Reading a nanobody interface on a DUF1176 protein

The starting design is a 126-residue nanobody set against a DUF1176 domain-containing protein from Aurantimonadaceae. Every structure and outcome here is computed, and none has been checked by experiment.

Target: MTIRRSVFLTLAALAPLALQALPARAIDQTLPSAEEPAAEDDYMDDRSTPEQLVRSLYNAINRHEYLRAWSYFSEDSGRPDFETFAKGYETTGGVRLKLGEPTSDGAAGSIYTSVPTVIEATGTDGAVRVFTGCYVTRFVQPANQATPPFVPLQIDKSTLRPARTKFDETSGDCPAGGE

Starting nanobody: EVQLLESGGGLVQAGDSLRLSCAASGRTYSINVIGWFRQAPGKEREFVAAIYWSGDDTYYADSVKGRFTISRDNAKNTVYLQMNSLKPEDTAIYYCAAQVAVFGFLHPEPELFLYWGQGTQVTVSS

Here is the predicted structure of the unmutated complex.
């Protein structure tokens, strides 16, 4: 009795409140939850510019709204059927996006805009991969569309490849002629 | 739609080399990745090698790394698989396959490749 009480009495007299030793000014030591990407989860469907179209694509991806994501691609883009498209994102946890300075060119009644693009894709397994490339959008001027169906601003082509550099150091890569 | 046509398979001895070709036609501008899978009798289809359509970036399965080289001839829309130092374990039907650029991750899962060739047999005898 004496040996147990002597040892634990010394530690027990200090132990009851040892785990409650908060700093005198620790009231504002909240968790760093301000870094939560709540603003990245807000719905964004903006076809007003090529850049906003690409941002809306990845907004849809990050919200798991794969039909909306699929709808931003034209039929001529070579997009797969919806089921296959959606399956291709099953292991994607999230994507960070960075866009470069777009360039535009006119051809046959359309404006084609090349958007230099970098993505950082984080898998559901936590793996991180950086891709660089280009999105090409096609704008058939709405004032010149006189018959159904209406053709909105759409992604006409996309190319992505692994970046050799980290996300913050990578630039998008649009070859001449929108490739 | 994209069509893929393999050629160059055959019967060789262990230690020999072979080159497979995959000619792509149709809407080839929609391709992001093109590569090779193989299937041995009684086994599942497995990834071999891939190359990005716009660039020189390549991937290899560990079992072929250092022995196989994938390359692309843009003028011919053709991808090649140079297979050196062949082993009996390399015996399989080799399939050319393509993945389109709309996928966020490149994964070597067969179900994520939309277009497939008919396959070409490679047999390596001991």

Numbering runs sequentially along each chain, not by an antibody scheme. The binder's CDR3 makes most of the contacts: V102 and F103 lie against target P80 and F85, F105 rests on the strands around A121 and R129, and L112 meets a helix at K87 and G88. CDR1 hydrogen-bonds to the target backbone at D76 and L160, while CDR2 covers P162. Each mutant is built on the baseline, the best design so far, and compared with it. Edits always name binder residues.

1. What does Y59V/V102R/F105T do? Y59 in CDR2 touches target P162, V102 nestles among target F73, R79, P80 and F85, and F105 covers A121 to G123 and R129. Predicted binding is weaker, and the mutant cannot be placed reliably. Burying a charge and removing two rings are plausible costs, but they cannot be separated.

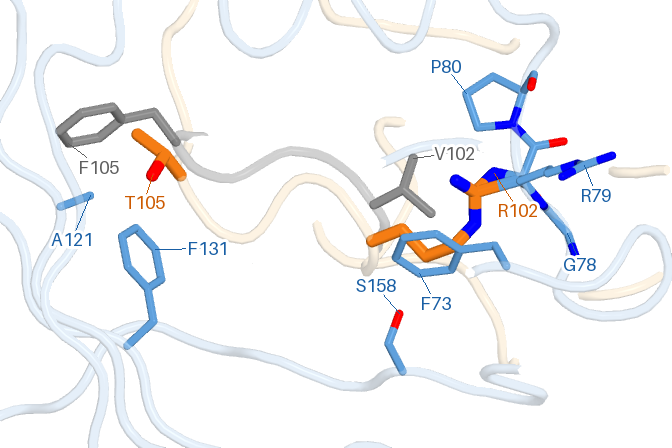
V102R and F105T are shown near target F73, P80, A121 and F131, with old side chains gray, new ones orange and target residues blue. Only one of the repeated predictions is pictured each time, with dashes for its possible hydrogen bonds; the text goes by what most predictions agree on, which may be fewer bonds.

2. How does Y29E/N32M/L106G/L112D fare? Y29 grazes target D76, D156 and K157, N32 bonds to the L160 backbone, L106 brushes R129, and L112 leans on K87 and G88. The set is predicted to impair binding, again without a trustworthy pose. Methionine cannot make asparagine's side-chain hydrogen bonds, which may contribute.

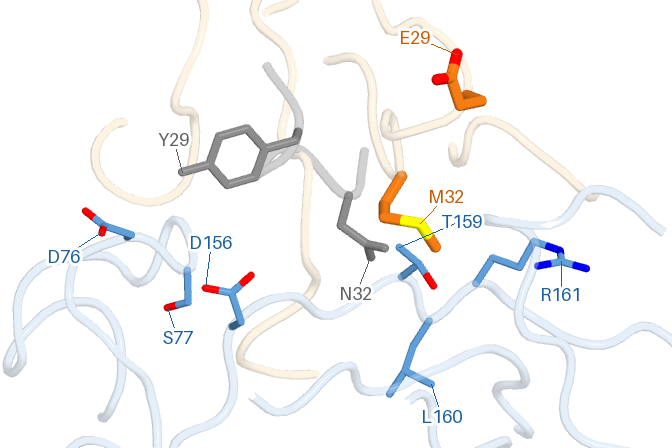
N32M and Y29E are shown with target D76, D156, T159 and L160.

3. What about Y29S/A101Y/G104P/H107Q? Besides the lightly engaged Y29, this changes A101, against target S158; G104, skimming Y89 and F131; and H107, bonded to T91. Predicted binding is far stronger, and this becomes the baseline. The pose shifts. Y101 packs against target F73, P80, F85 and Y89, also hydrogen-bonding to Y89, while P104 meets Y89 and A121 and its backbone bonds to R129. S29 touches lightly, Q107 has no lasting partner, and N32 adds contacts with S158 and T159. Filling a hydrophobic patch and stiffening CDR3 could both help, though neither is isolated.

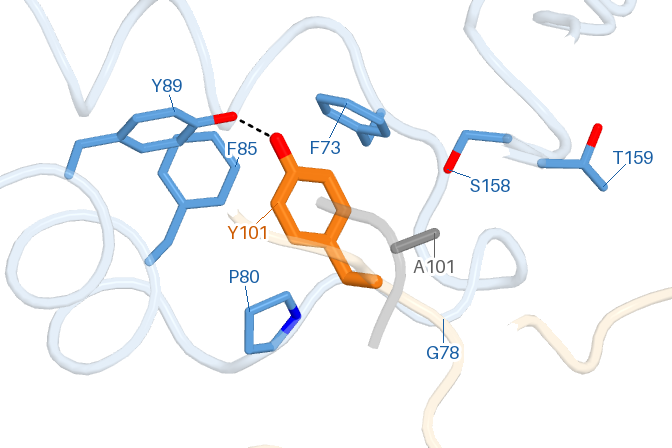
A101Y is shown with target F73, P80, F85 and Y89.

4. Where does S54G/Q99I/Y101M/P104I lead? S54 in CDR2 grazes target R161, Q99 in CDR3 has no steady partner, and Y101 and P104 hold the contacts just described. The mutant is predicted to impair binding greatly. M101 leaves the aromatic patch, keeping just a backbone bond to target S158, and I104 moves to I119 and L160. Positions 54 and 99 have no stable contacts, so the rearranged loop center is the likelier cause.

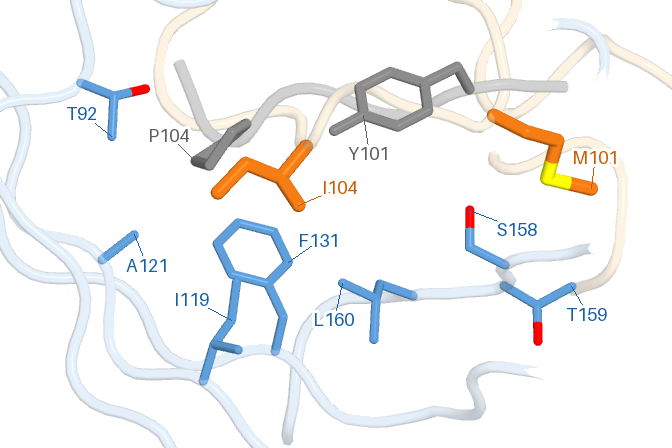
P104I and Y101M are shown with target I119, A121, S158 and L160.

5. And S29Y/S54N/Y101A/P104A? This replaces two lightly touching serines along with Y101 and P104, which both lie on target Y89. Predicted binding is about the same, and the baseline stays. In a shifted pose, Y29 packs on target K157, N54 on T159 and A104 on L160, while A101 bonds through its backbone to S158. New packing elsewhere may offset the lost ring and N32's lost hydrogen bonds.

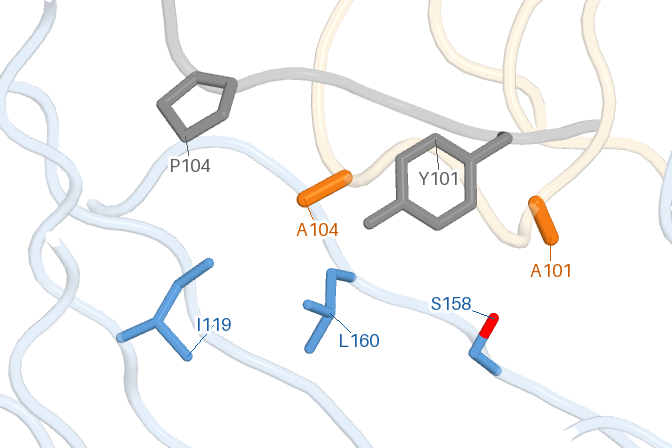
P104A and Y101A are shown with target I119, S158 and L160, the old binder laid onto the new pose.

6. What happens with P104V alone? The proline touches target Y89 and A121, with a backbone bond to R129. Predicted binding is far weaker. Valine reaches A121 and F131 but loses Y89 and the bond, and neighboring F105 leaves target A127. Since isoleucine also appeared in a poor mutant and alanine in a neutral one, branching near the backbone probably distorts this turn.

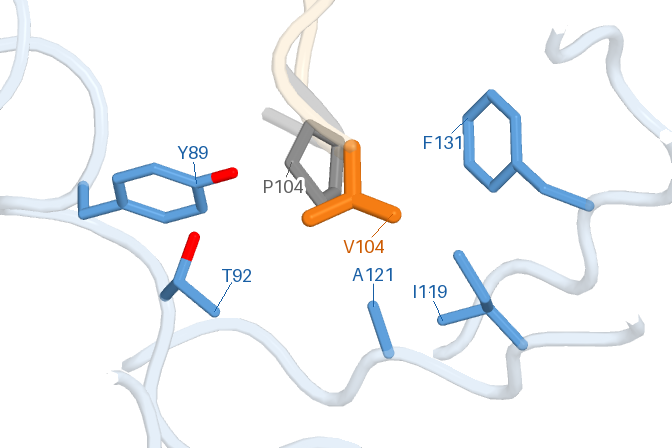
P104V is shown with target Y89, A121 and F131.

7. Does L114Q matter? This leucine, late in CDR3, only brushes target G78. The edit is predicted to improve binding and is carried forward. Glutamine lightly touches G78 and P80, so the contacts hardly explain the gain. A polar side chain may simply suit this rim position.

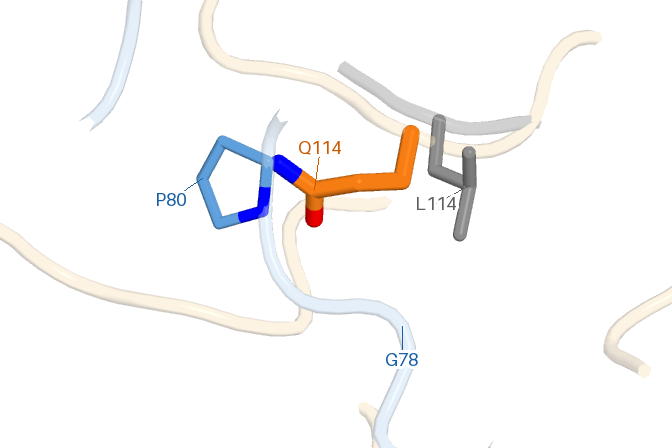
L114Q is shown with target G78 and P80.

8. How about R27K/F103N/L106P/L112I? R27 bonds to the target backbone at D76 and D156 and forms a salt bridge with D156. F103 spans P80, F85, G88 and Y89, L106 rests on G88, and L112 grazes T84. Together these edits are predicted to impair binding severely. The pose shifts, K27 keeps only the D76 bond, N103 keeps only G88, and P106 and I112 make glancing contact. Losing both a charged anchor and a broad ring probably adds up.

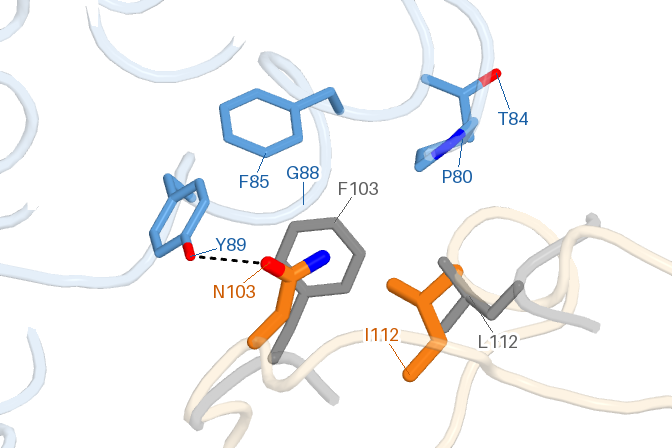
F103N and L112I are shown with target P80, T84, F85, G88 and Y89.

9. What does S29I bring? In the present baseline, the serine hydrogen-bonds to target K157. Predicted binding is much weaker. Isoleucine merely skims K157 and T159, and binder R27 loses its backbone bond to D156. Tyrosine was tolerated here in mutant 5, so size alone seems an unlikely explanation. A branched side chain with no hydroxyl may fit this polar spot poorly.

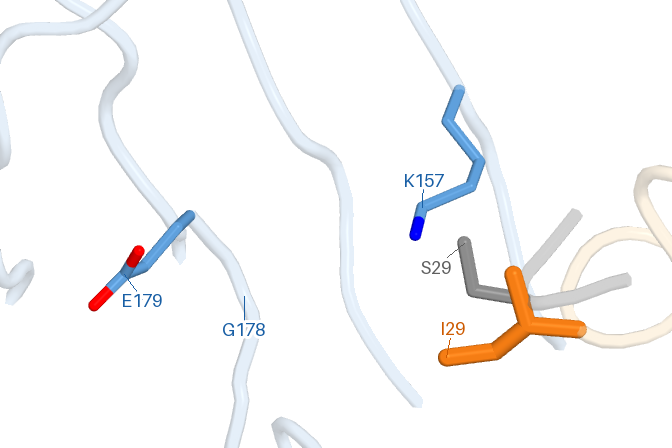
S29I is shown with target K157, G178 and E179.

10. What follows from Y101M/V102P/E109K? Y101 occupies the aromatic patch, V102 now only grazes target F131 and L160, and E109 in CDR3 has no steady partner. Predicted binding is stronger, giving a new baseline. M101 packs on target F73, R79, P80 and F85, P102 fits against F73, S158 and L160, and K109 forms a salt bridge with E90. P104 gains T92 and F131 but loses its R129 bond. The edits share the credit. Methionine missed this patch in mutant 4, so its fit probably depends on the neighboring prolines.

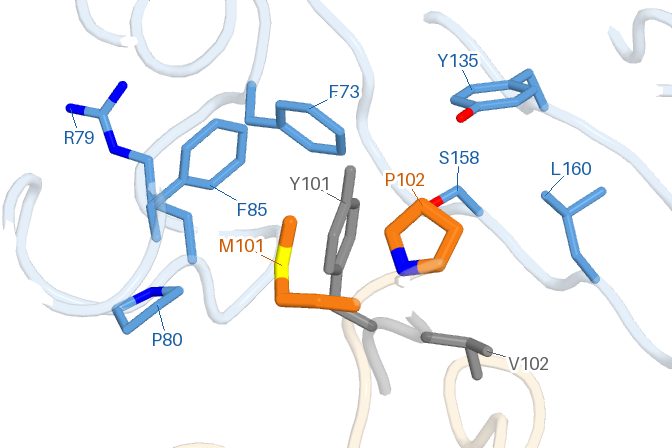
Y101M and V102P are shown with target F73, P80, F85, S158 and L160.

11. How does N32T/S54D/Y59L/P102L compare? N32 holds the target strand from S158 to L160, S54 grazes R161, Y59 brushes R129 and P162, and P102 sits against F73, S158 and L160. The combination is predicted to impair binding. T32 and L59 have no lasting contacts, L102 moves to F131 and L160, and binder R27 loses its bonds to D76 and D156. D54 gains a salt bridge with R161, apparently too little to offset the loosened CDR1.

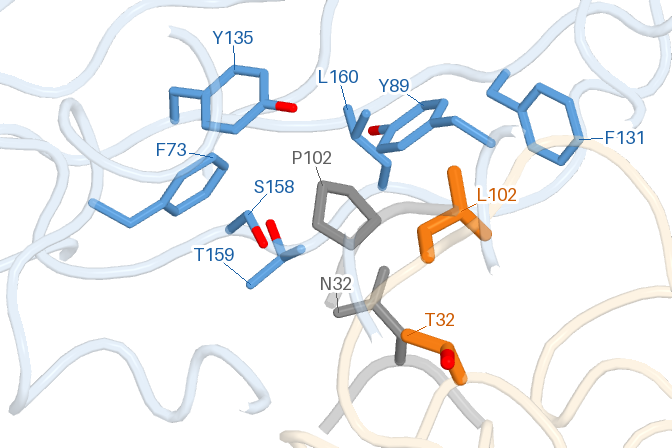
P102L and N32T are shown with target F73, F131, S158 and L160.

12. Is F103I an even trade? The ring lies on target G88 and Y89. Predicted binding is weaker. Isoleucine touches the same pair, but binder N32, F105 and L112 each lose a contact. A flat ring may settle better over the helix at glycine and so position its neighbors.

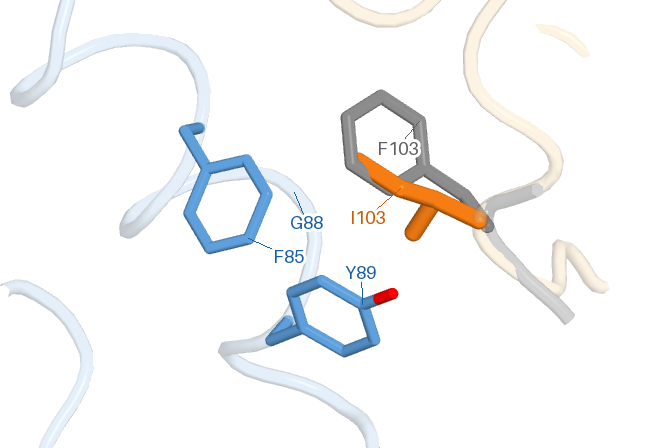
F103I is shown with target F85, G88 and Y89.

13. What changes with L112R? The leucine leans on target K87 and G88. Predicted binding holds about level, so the baseline stays. Arginine keeps both contacts, bonds to the K87 backbone and pairs with E90, but binder E111 loses its salt bridge to K87. The exchanges may cancel.

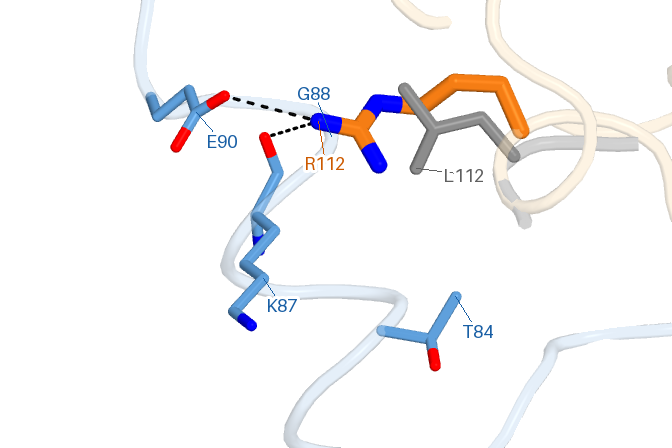
L112R is shown with target K87, G88 and E90.

14. And Q107T? The glutamine now hydrogen-bonds to the backbone of target G88. Predicted binding is essentially unchanged, and the edit is not kept. Threonine loses that bond and just grazes T91, suggesting that the bond contributes little.

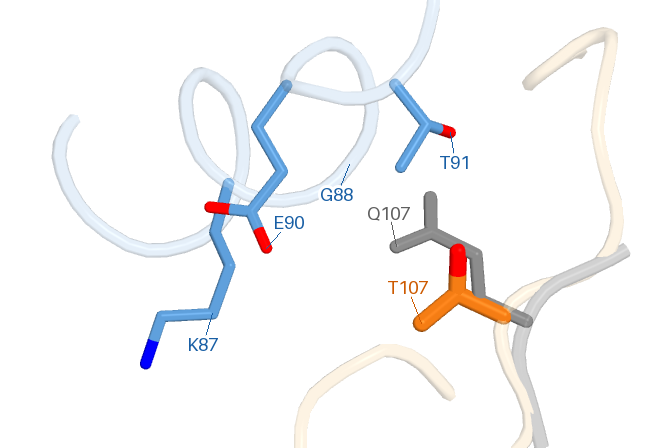
Q107T is shown with target G88, E90 and T91.

15. What does S54D do by itself? The serine lightly touches target R161. The edit is predicted to leave binding much as it was, and is not adopted. Aspartate also only grazes R161, without the salt bridge of mutant 11. Nearby opposite charges need not pair.

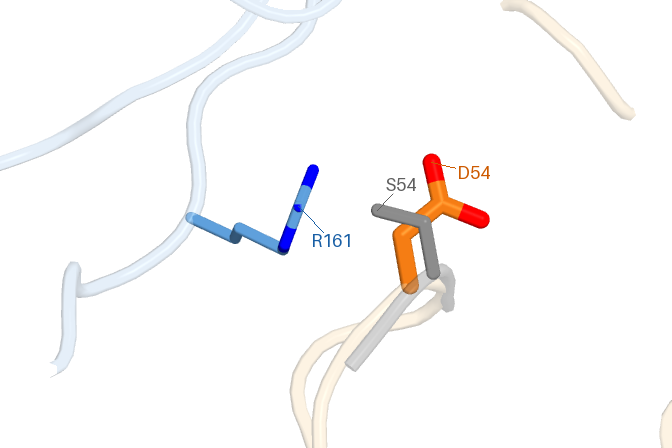
S54D is shown with target R161.

The best design overall is mutant 10, which differs from the start by Y29S/A101M/V102P/G104P/H107Q/E109K/L114Q. Its modelled interface is confident, and its predicted binding is far stronger than the starting design's.

Final nanobody: EVQLLESGGGLVQAGDSLRLSCAASGRTSSINVIGWFRQAPGKEREFVAAIYWSGDDTYYADSVKGRFTISRDNAKNTVYLQMNSLKPEDTAIYYCAAQVMPFPFLQPKPELFQYWGQGTQVTVSS

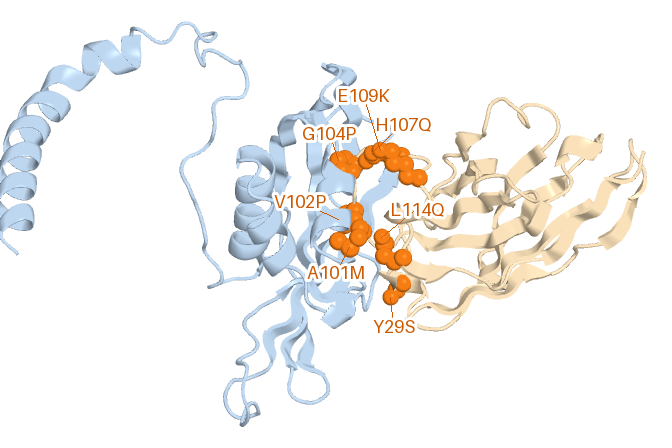
The final complex is shown with the target pale blue, the binder pale orange and side chains that differ from the start as orange spheres.

The predictions favor a hydrophobic CDR3 core at binder positions 101 to 105: methionine or tyrosine at 101 against target F73, P80 and F85, prolines at 102 and 104, and phenylalanines at 103 over the helix and 105 over the strands. Support is most direct for F103 and P104, each tested alone. Around that core they favor polar anchors, with binder R27 at target D76 and D156, S29 at K157, N32 along the S158 to L160 backbone and K109 at E90, plus glutamine at the rim position 114. Positions 54, 107 and 112 tolerate some change. The predictions argue against valine or isoleucine at 104 and isoleucine at 29 or 103, and, less certainly, against a charge at 102 or giving up R27 and N32.